# Side-chain swaps at the interface of a minibinder and a PhoD-like phosphatase

The target comes from a PhoD-like phosphatase metallophosphatase domain-containing protein of Verrucomicrobiota.

Target sequence: MHERQAIQSWLGENQIEGVVLIGGDIHVSRLLKYDTVKQVGYPLYQFISSPMHGSVIPSLNVPHPALVQSAEEPFIFLKLSIDSTVTPATLRGAWMNRDGETIFTVDTNRHELSRQKHPIQTKD

Starting minibinder, 93 residues: QPAEVYRLESESGVLVVLLVLGGIIILVLSESEDEEVFRPRPPAEVSEDGSVVIVTTDGNKPEIFFASSSDPDYRKRLPELLRQLKKFLKKHQ

In silico complex, binder last:
Amino acid sequence: MHERQAIQSWLGENQIEGVVLIGGDIHVSRLLKYDTVKQVGYPLYQFISSPMHGSVIPSLNVPHPALVQSAEEPFIFLKLSIDSTVTPATLRGAWMNRDGETIFTVDTNRHELSRQKHPIQTKD
Amino acid sequence: QPAEVYRLESESGVLVVLLVLGGIIILVLSESEDEEVFRPRPPAEVSEDGSVVIVTTDGNKPEIFFASSSDPDYRKRLPELLRQLKKFLKKHQ
Repeated sequence: MHERQAIQSWLGENQIEGVVLIGGDIHVSRLLKYDTVKQVGYPLYQFISSPMHGSVIPSLNVPHPALVQSAEEPFIFLKLSIDSTVTPATLRGAWMNRDGETIFTVDTNRHELSRQKHPIQTKD
Repeated sequence: QPAEVYRLESESGVLVVLLVLGGIIILVLSESEDEEVFRPRPPAEVSEDGSVVIVTTDGNKPEIFFASSSDPDYRKRLPELLRQLKKFLKKHQ
């Protein structure tokens, strides 16, 4: 995943906040939360919604330390709901199937996606 | 390969920027000082290679729908993808 590592480096070097990565290319759906506080300044989420057709590849749903949720269903799409009427602004991701059912969700906000002191990021 | 940029601005000063490069989409939830209602341009877009469909709604609480096709023959399957998204959006209120 050279592209993700390059993106992480760039975000850290330029102190860019508020970023979530979205993809859909791997024929399984995944929610990942990377431990990127040292490199980026905050946890980096990756929302993967795949596929929006019938071709699911369960063998690609391999374990990963950053994996929070996964789904091996066909016809999944991603719904992002943003509430900017509150501070910090909120972001909800919902993985949905073609029957309109929500498979799983994640909630985050602009504060979590900002440089902040995390309790376990100290020297070990 | 050119990156596609989608910008959404909110009344509460939140700017959402979507950067699309190949199969990678970067969403930036940014703060702004000005109050503007989210005004997507346009309300529905397809990436240049047809692999990603983005549909947005207007308002203070916008919803952004992402669907991805991994099929290399995306042009033949794009109408079906859009049809499935339209069926879901008809239930959106």

The site consists of target strands, chiefly V19 to G23 and F77 to D83, and neighbouring loops carrying M52, S84 and T85. Binder strand 3 pairs with the first stretch through backbone hydrogen bonding, strand 6 pairs with the second, and helix 1 rests against target M52 and F77.

All structures and outcomes here are computed predictions, not experimental measurements. Each mutant is built on and compared with the current lead, initially the starting design.

## Strands 3 and 6 and the helix

The first mutant combines G23T, at a loop glycine with no stable target contact, and F66V in strand 6, where the ring lies against target I22 and L78. Swap in both and the binder is predicted to bind much like the current lead. The pose shifts: binder T23 reaches target R110, V66 keeps its packing on target I22 and its backbone bond to L78, and binder N60 loses a hydrogen bond to target S84. Gains and losses may cancel, and neither swap is kept.

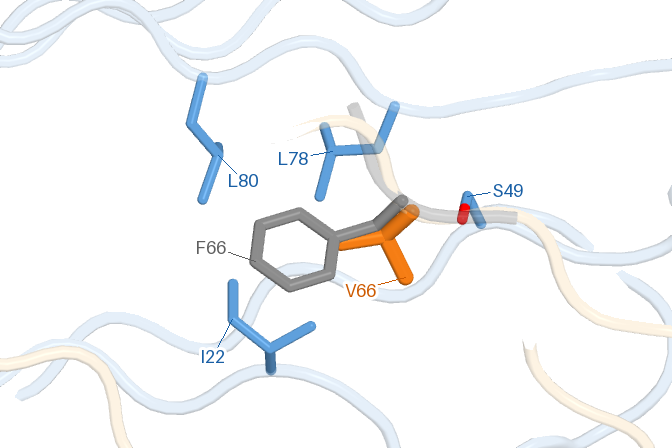
F66V beside target I22, S49, L78 and L80, with the old side chain gray, the new one orange and target residues blue. Only one of the repeated predictions is pictured each time, with dashes for its possible hydrogen bonds; the discussion ignores those that don't recur across predictions.

Q84K changes a helix glutamine that only grazes target M52. In its presence, modelled binding appears essentially unaffected. The lysine brushes target R98 instead, perhaps too lightly for the like charges to matter.

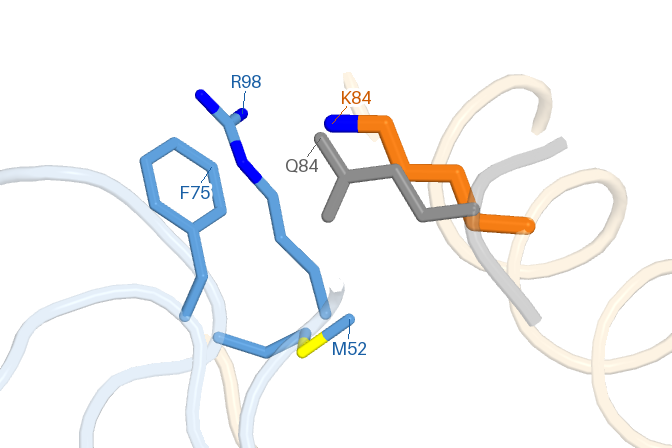
Q84K with target M52, F75 and R98.

Q84M replaces the same glutamine, at the fringe of target M52, with a nonpolar side chain. After this swap, the binder is expected to bind about as before. The methionine finds no lasting partner, and new contacts from binder D71 to target D25 and from binder Y74 and R75 to target E3 bring no evident benefit. The starting design remains the current lead.

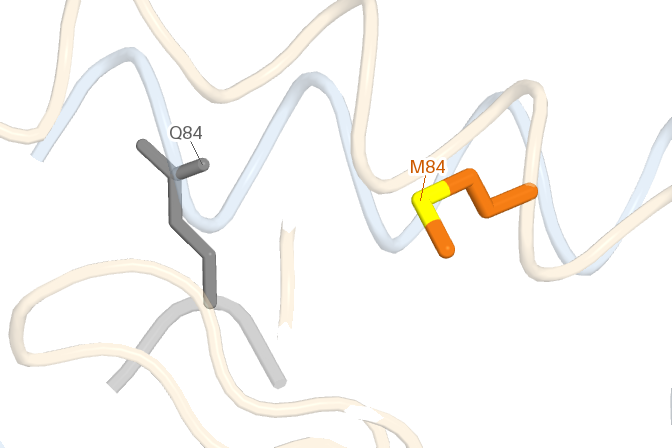
Q84M, with the old binder laid onto the new pose and no target residue near enough to draw.

V28I in strand 3 and E80I in the helix replace residues that make no consistent target contact. Swap in the pair and the design ends up a stronger predicted binder. In a shifted pose, binder I28 packs against target V19 and binder S10 hydrogen-bonds to target S84, while I80 stays out of contact. The extra carbon of I28 plausibly extends hydrophobic packing across the paired strands, although the swaps are not tested separately. Both are carried forward.

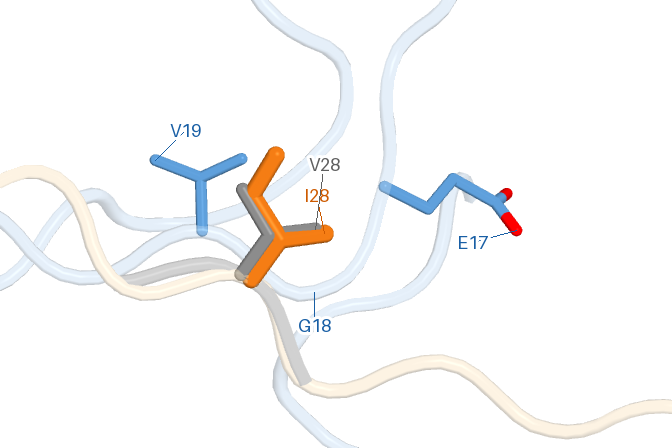
V28I with target E17, G18 and V19.

The next mutant carries I25L, E63S and F88Y. Binder I25 pairs with and packs against target I22, E63 forms a salt bridge with target K79, and F88 leans on target F77. With these swaps present, predicted binding appears diminished. No reliable pose emerges, so the new contacts are unknown. Serine cannot preserve the salt bridge, but either of the other swaps could also be responsible, and all three are dropped.

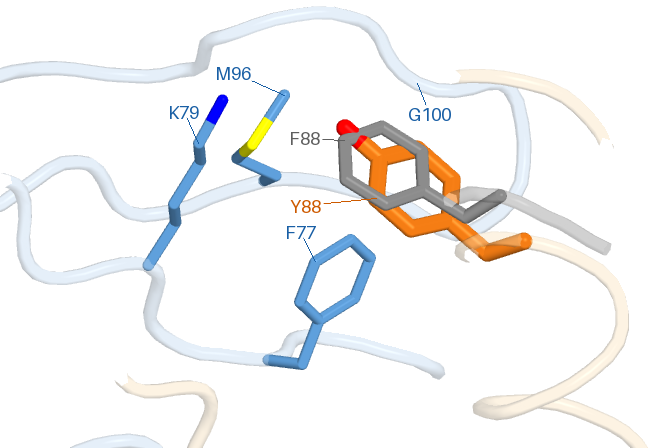
F88Y with target F77, K79, M96 and G100.

## The target's S84 loop and the strand at V20

N60I alters a binder loop residue that makes backbone hydrogen bonds to target S84 and rests on T85. After the swap, the binder is predicted to bind more loosely. The isoleucine still touches T85, but the pose shifts and those bonds disappear, as do the contacts of binder S10, S12 and V14 with S84. New contacts from binder L21, G23 and I24 do not compensate. Asparagine may support a loop conformation that β-branched isoleucine disfavors.

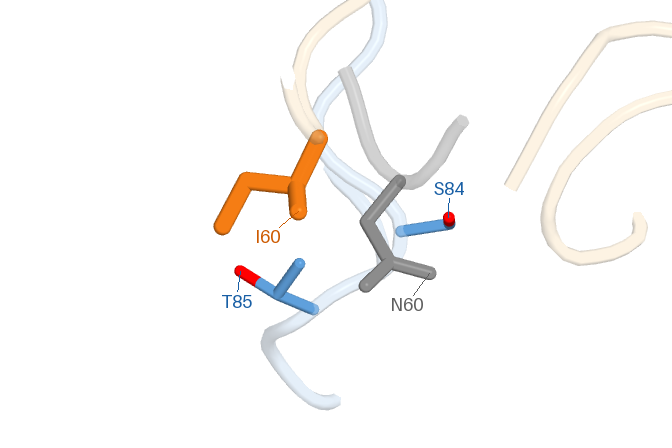
N60I with target S84 and T85.

S12T, L27W and S68V are made together. Binder S12 hydrogen-bonds to the backbone of target S84, L27 pairs with target V20 and packs against I22, and loop residue S68 touches target G24 and bonds to the M52 backbone. Swap in all three and the design becomes a far weaker predicted binder. It cannot be placed on the target with confidence. Tryptophan may be too bulky for the space beside target I22, though its effect is not isolated.

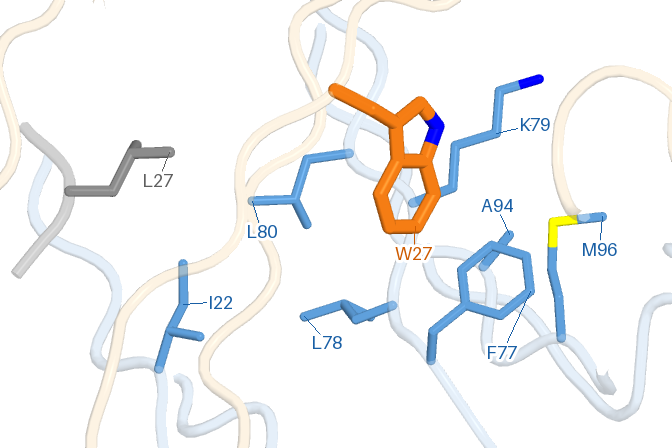
L27W laid onto the earlier design's pose, with target residues including I22, F77, L78 and L80.

L27N alone puts a polar side chain of similar size at this strand 3 position beside target V20 and I22. In its presence, computed binding appears greatly diminished. Again no dependable pose results. An amide among nonpolar side chains would probably shed water without gaining hydrogen-bond partners, which suggests that the position needs hydrophobic character. The current lead keeps its leucine.

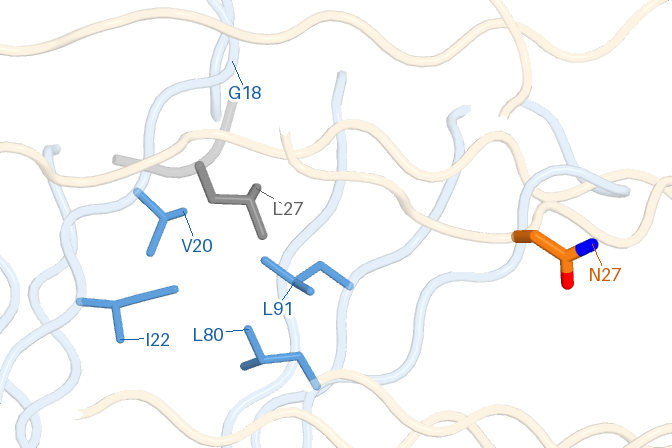
L27N laid onto the earlier design's pose, with target G18, V20, I22, L80 and L91.

## The M52 side and strands 1 to 3

Q84E turns the helix glutamine that skims target M52 into an acid. After this swap, the binder is expected to bind more tightly. The glutamate lightly touches target M52 and R98, so attraction to the arginine is a reasonable inference. Lysine and methionine were both neutral in the starting design, however, so the evidence suggests a benefit from negative charge without a matching penalty for positive charge. Q84E joins the current lead.

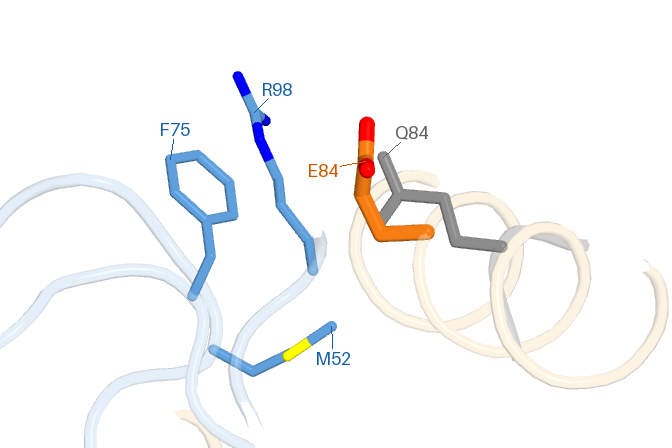
Q84E with target M52, F75 and R98.

V14L and I25L change a strand 2 valine lying on target S84 and A89 and the strand 3 isoleucine paired with target I22. Swap in both leucines and the binder ends up weaker in the prediction. Each keeps its predecessor's contacts, while binder I24 gains target I7, L27 gains target L91, and F66 loses target S49. These changes do not clearly explain the result. Losing β-branched residues, which suit strands, may contribute, and the mutant is set aside.

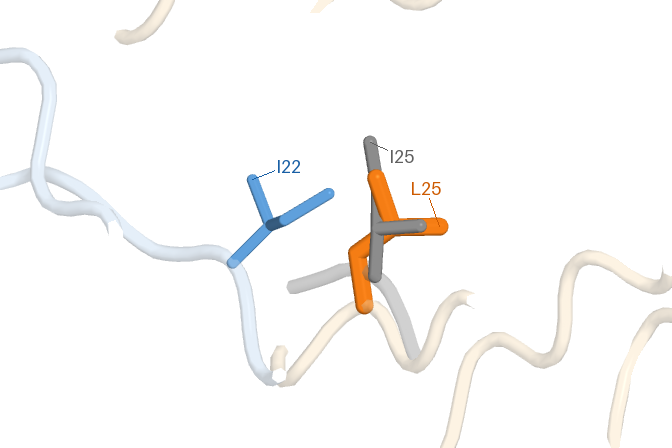
I25L with target I22.

R77W and L85Y place large aromatics on the helix, where R77 just reaches target H53 and L85 packs against target F77. In their presence, modelled binding appears sharply diminished. Binder W77 settles on target M52 and I24 picks up target I7, but Y85 has no persistent contact. Either the lost leucine packing or the removal of the arginine could account for the decline.

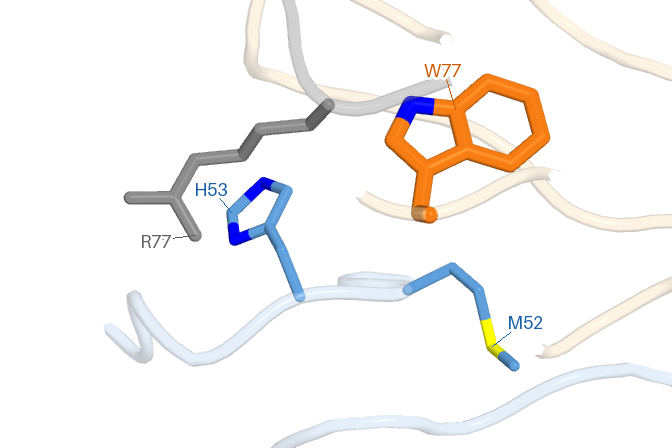
R77W with target M52 and H53, the old binder laid onto the new pose.

S10L and S68Y replace the strand 1 serine that hydrogen-bonds to target S84 and the loop serine that sits against target G24. After these swaps, the binder is predicted to bind far more loosely. It adopts a different pose, with L10 on target E3 and Y68 lacking a steady partner. A lost hydrogen bond and crowding near G24 are both possible causes.

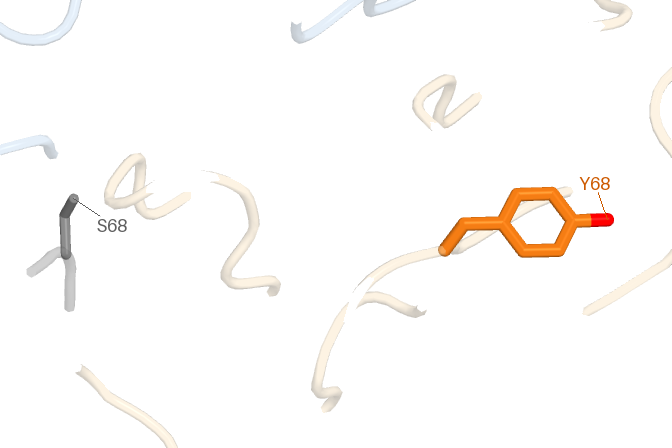
S68Y, with the old binder laid onto the new pose and no target residue within drawing range.

S68Y by itself changes only the serine beside target G24. Swap it in and the design ends up a much weaker computed binder. The tyrosine packs against target I26 and makes a backbone bond to target M52. Other packing rearranges, with some gains, but binder V14 loses target S84 and A89, and V16 loses target I82. The ring seems to fit only at the expense of strand 2, so S68 stays.

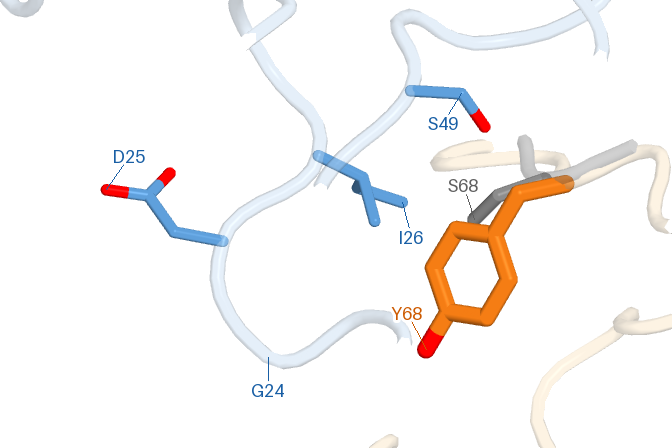
S68Y with target G24, D25, I26 and S49.

## Side chains near target D83 and H53

K61R, D73E and R77Q form the next mutant. Loop residue K61 lies against target D83, loop residue D73 has no regular contact, and R77 grazes target H53. In the presence of these swaps, predicted binding appears diminished. This is despite a salt bridge from R61 to target D83 and a hydrogen bond from binder S69 to target H53. Neither E73 nor Q77 engages the target, and binder V14 loses target A89. The contacts do not single out a cause, and the current lead stands.

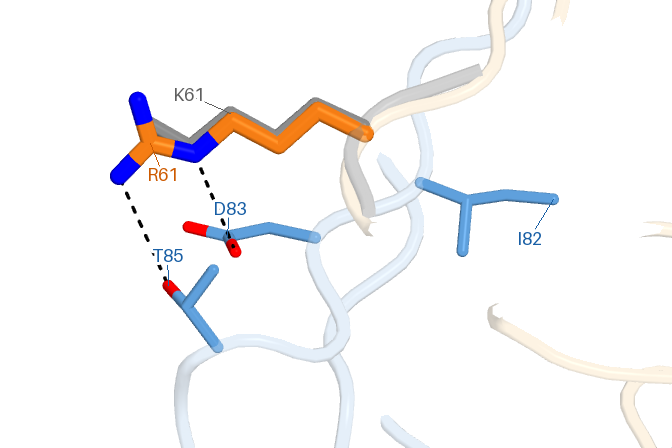
K61R with target I82, D83 and T85.

Another combination joins V14L, K61R and D71S. Binder V14 packs against target S84 and A89, K61 touches target D83, and loop residue D71 has no stable partner. After these swaps, the binder is expected to bind more tightly. L14 retains the valine's contacts, R61 adds a salt bridge to target D83 and a hydrogen bond to T85, and binder L27 gains packing on target V20 and L91. Arginine's broad guanidinium group can serve two partners at once, which may help, but no swap can be credited alone. All three are carried forward.

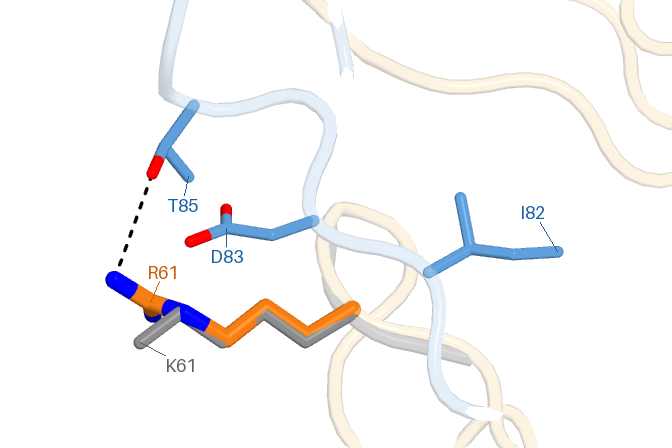
K61R shown alongside target I82, D83 and T85.

L19I in strand 2 accompanies K76R and R77Q in the helix, all at positions without steady target contact in the current lead. Swap them in and the design is predicted to be a far weaker binder. Binder I19 and R76 remain out of contact, Q77 packs against target H53, and S12 gains a hydrogen bond to target S84. Nothing in these contacts explains the loss.

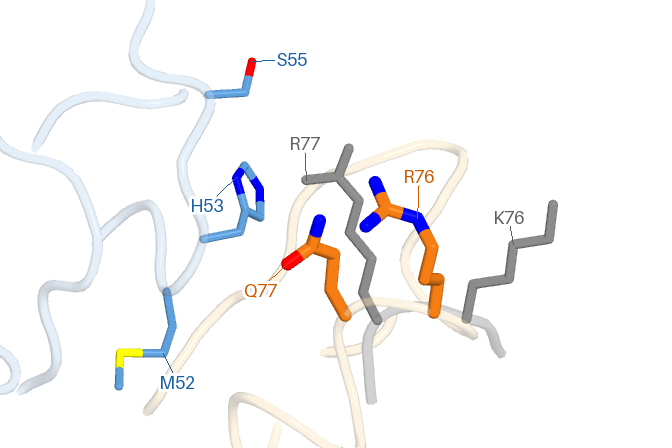
R77Q and K76R with target M52, H53 and S55.

K76R and R77Q, the two swaps at non-contacting helix positions, are next made without L19I. In their presence, modelled binding appears greatly diminished. Neither new side chain holds a contact, while binder I24 and L29 gain target E3 and L91, respectively, and F66 loses its packing on target L78. L19I is therefore not needed for the decline.

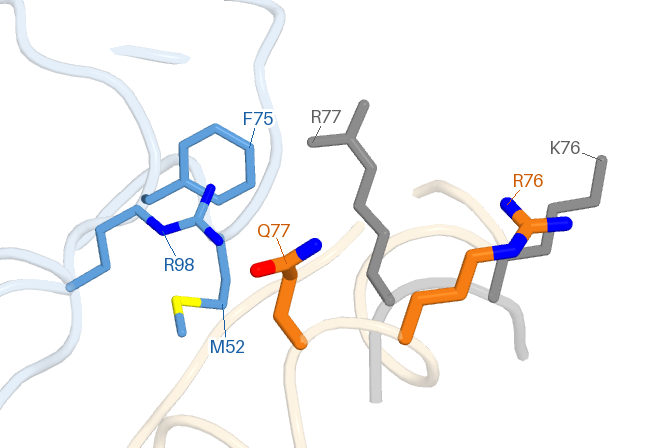
R77Q and K76R with target M52, F75 and R98, the old binder laid onto the new pose.

R77Q alone removes the charge from a helix position with no lasting target contact. After this single swap, the binder is predicted to bind far more loosely. Q77 only brushes target H53 and binder L29 gains target L91, which leaves the result unexplained by contacts. The arginine may support the binder's own fold or act through longer-range electrostatics. Either would fit the decline of every mutant that replaces it, whether with glutamine or tryptophan.

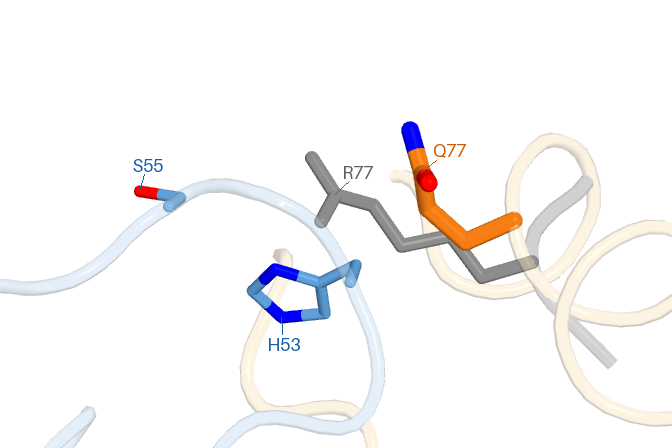
R77Q with target H53 and S55.

## The interface as a whole

The best design carries V14L, V28I, K61R, D71S, E80I and Q84E. It has a confidently modelled interface and is predicted to bind far better than the starting design.

Final sequence: QPAEVYRLESESGLLVVLLVLGGIIILILSESEDEEVFRPRPPAEVSEDGSVVIVTTDGNRPEIFFASSSSPDYRKRLPILLRELKKFLKKHQ

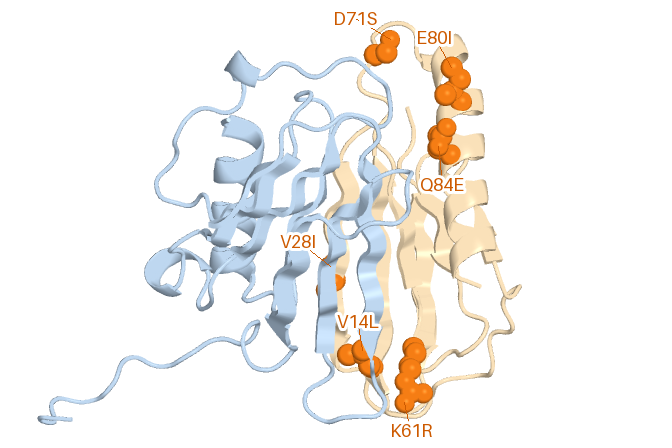
The final complex, with the target pale blue, the binder pale orange and side chains that differ from the start as orange spheres.

The predictions favor a binder that pairs its backbone with both target strands and covers their nonpolar side chains. On strand 3, this means aliphatic residues at binder positions 25 to 29, notably leucine at 27 against target V20, I22 and L91, with isoleucine at 28 over target V19. On strand 6, binder I64, F65 and F66 cover target F77 to L80, although valine at 66 is tolerated alongside G23T. Around this core, the favored design has complementary charges, with binder R61 at target D83, E63 at target K79 and E84 near target R98. It also keeps binder S10, S12 and N60 hydrogen-bonded to target S84.

Single swaps argue against a polar residue at binder position 27, isoleucine at 60, a bulky ring at 68 and loss of the arginine at 77, even though that arginine scarcely meets the target. I25L, E63S, L85Y and F88Y also merit caution, though they are disfavored only in combinations.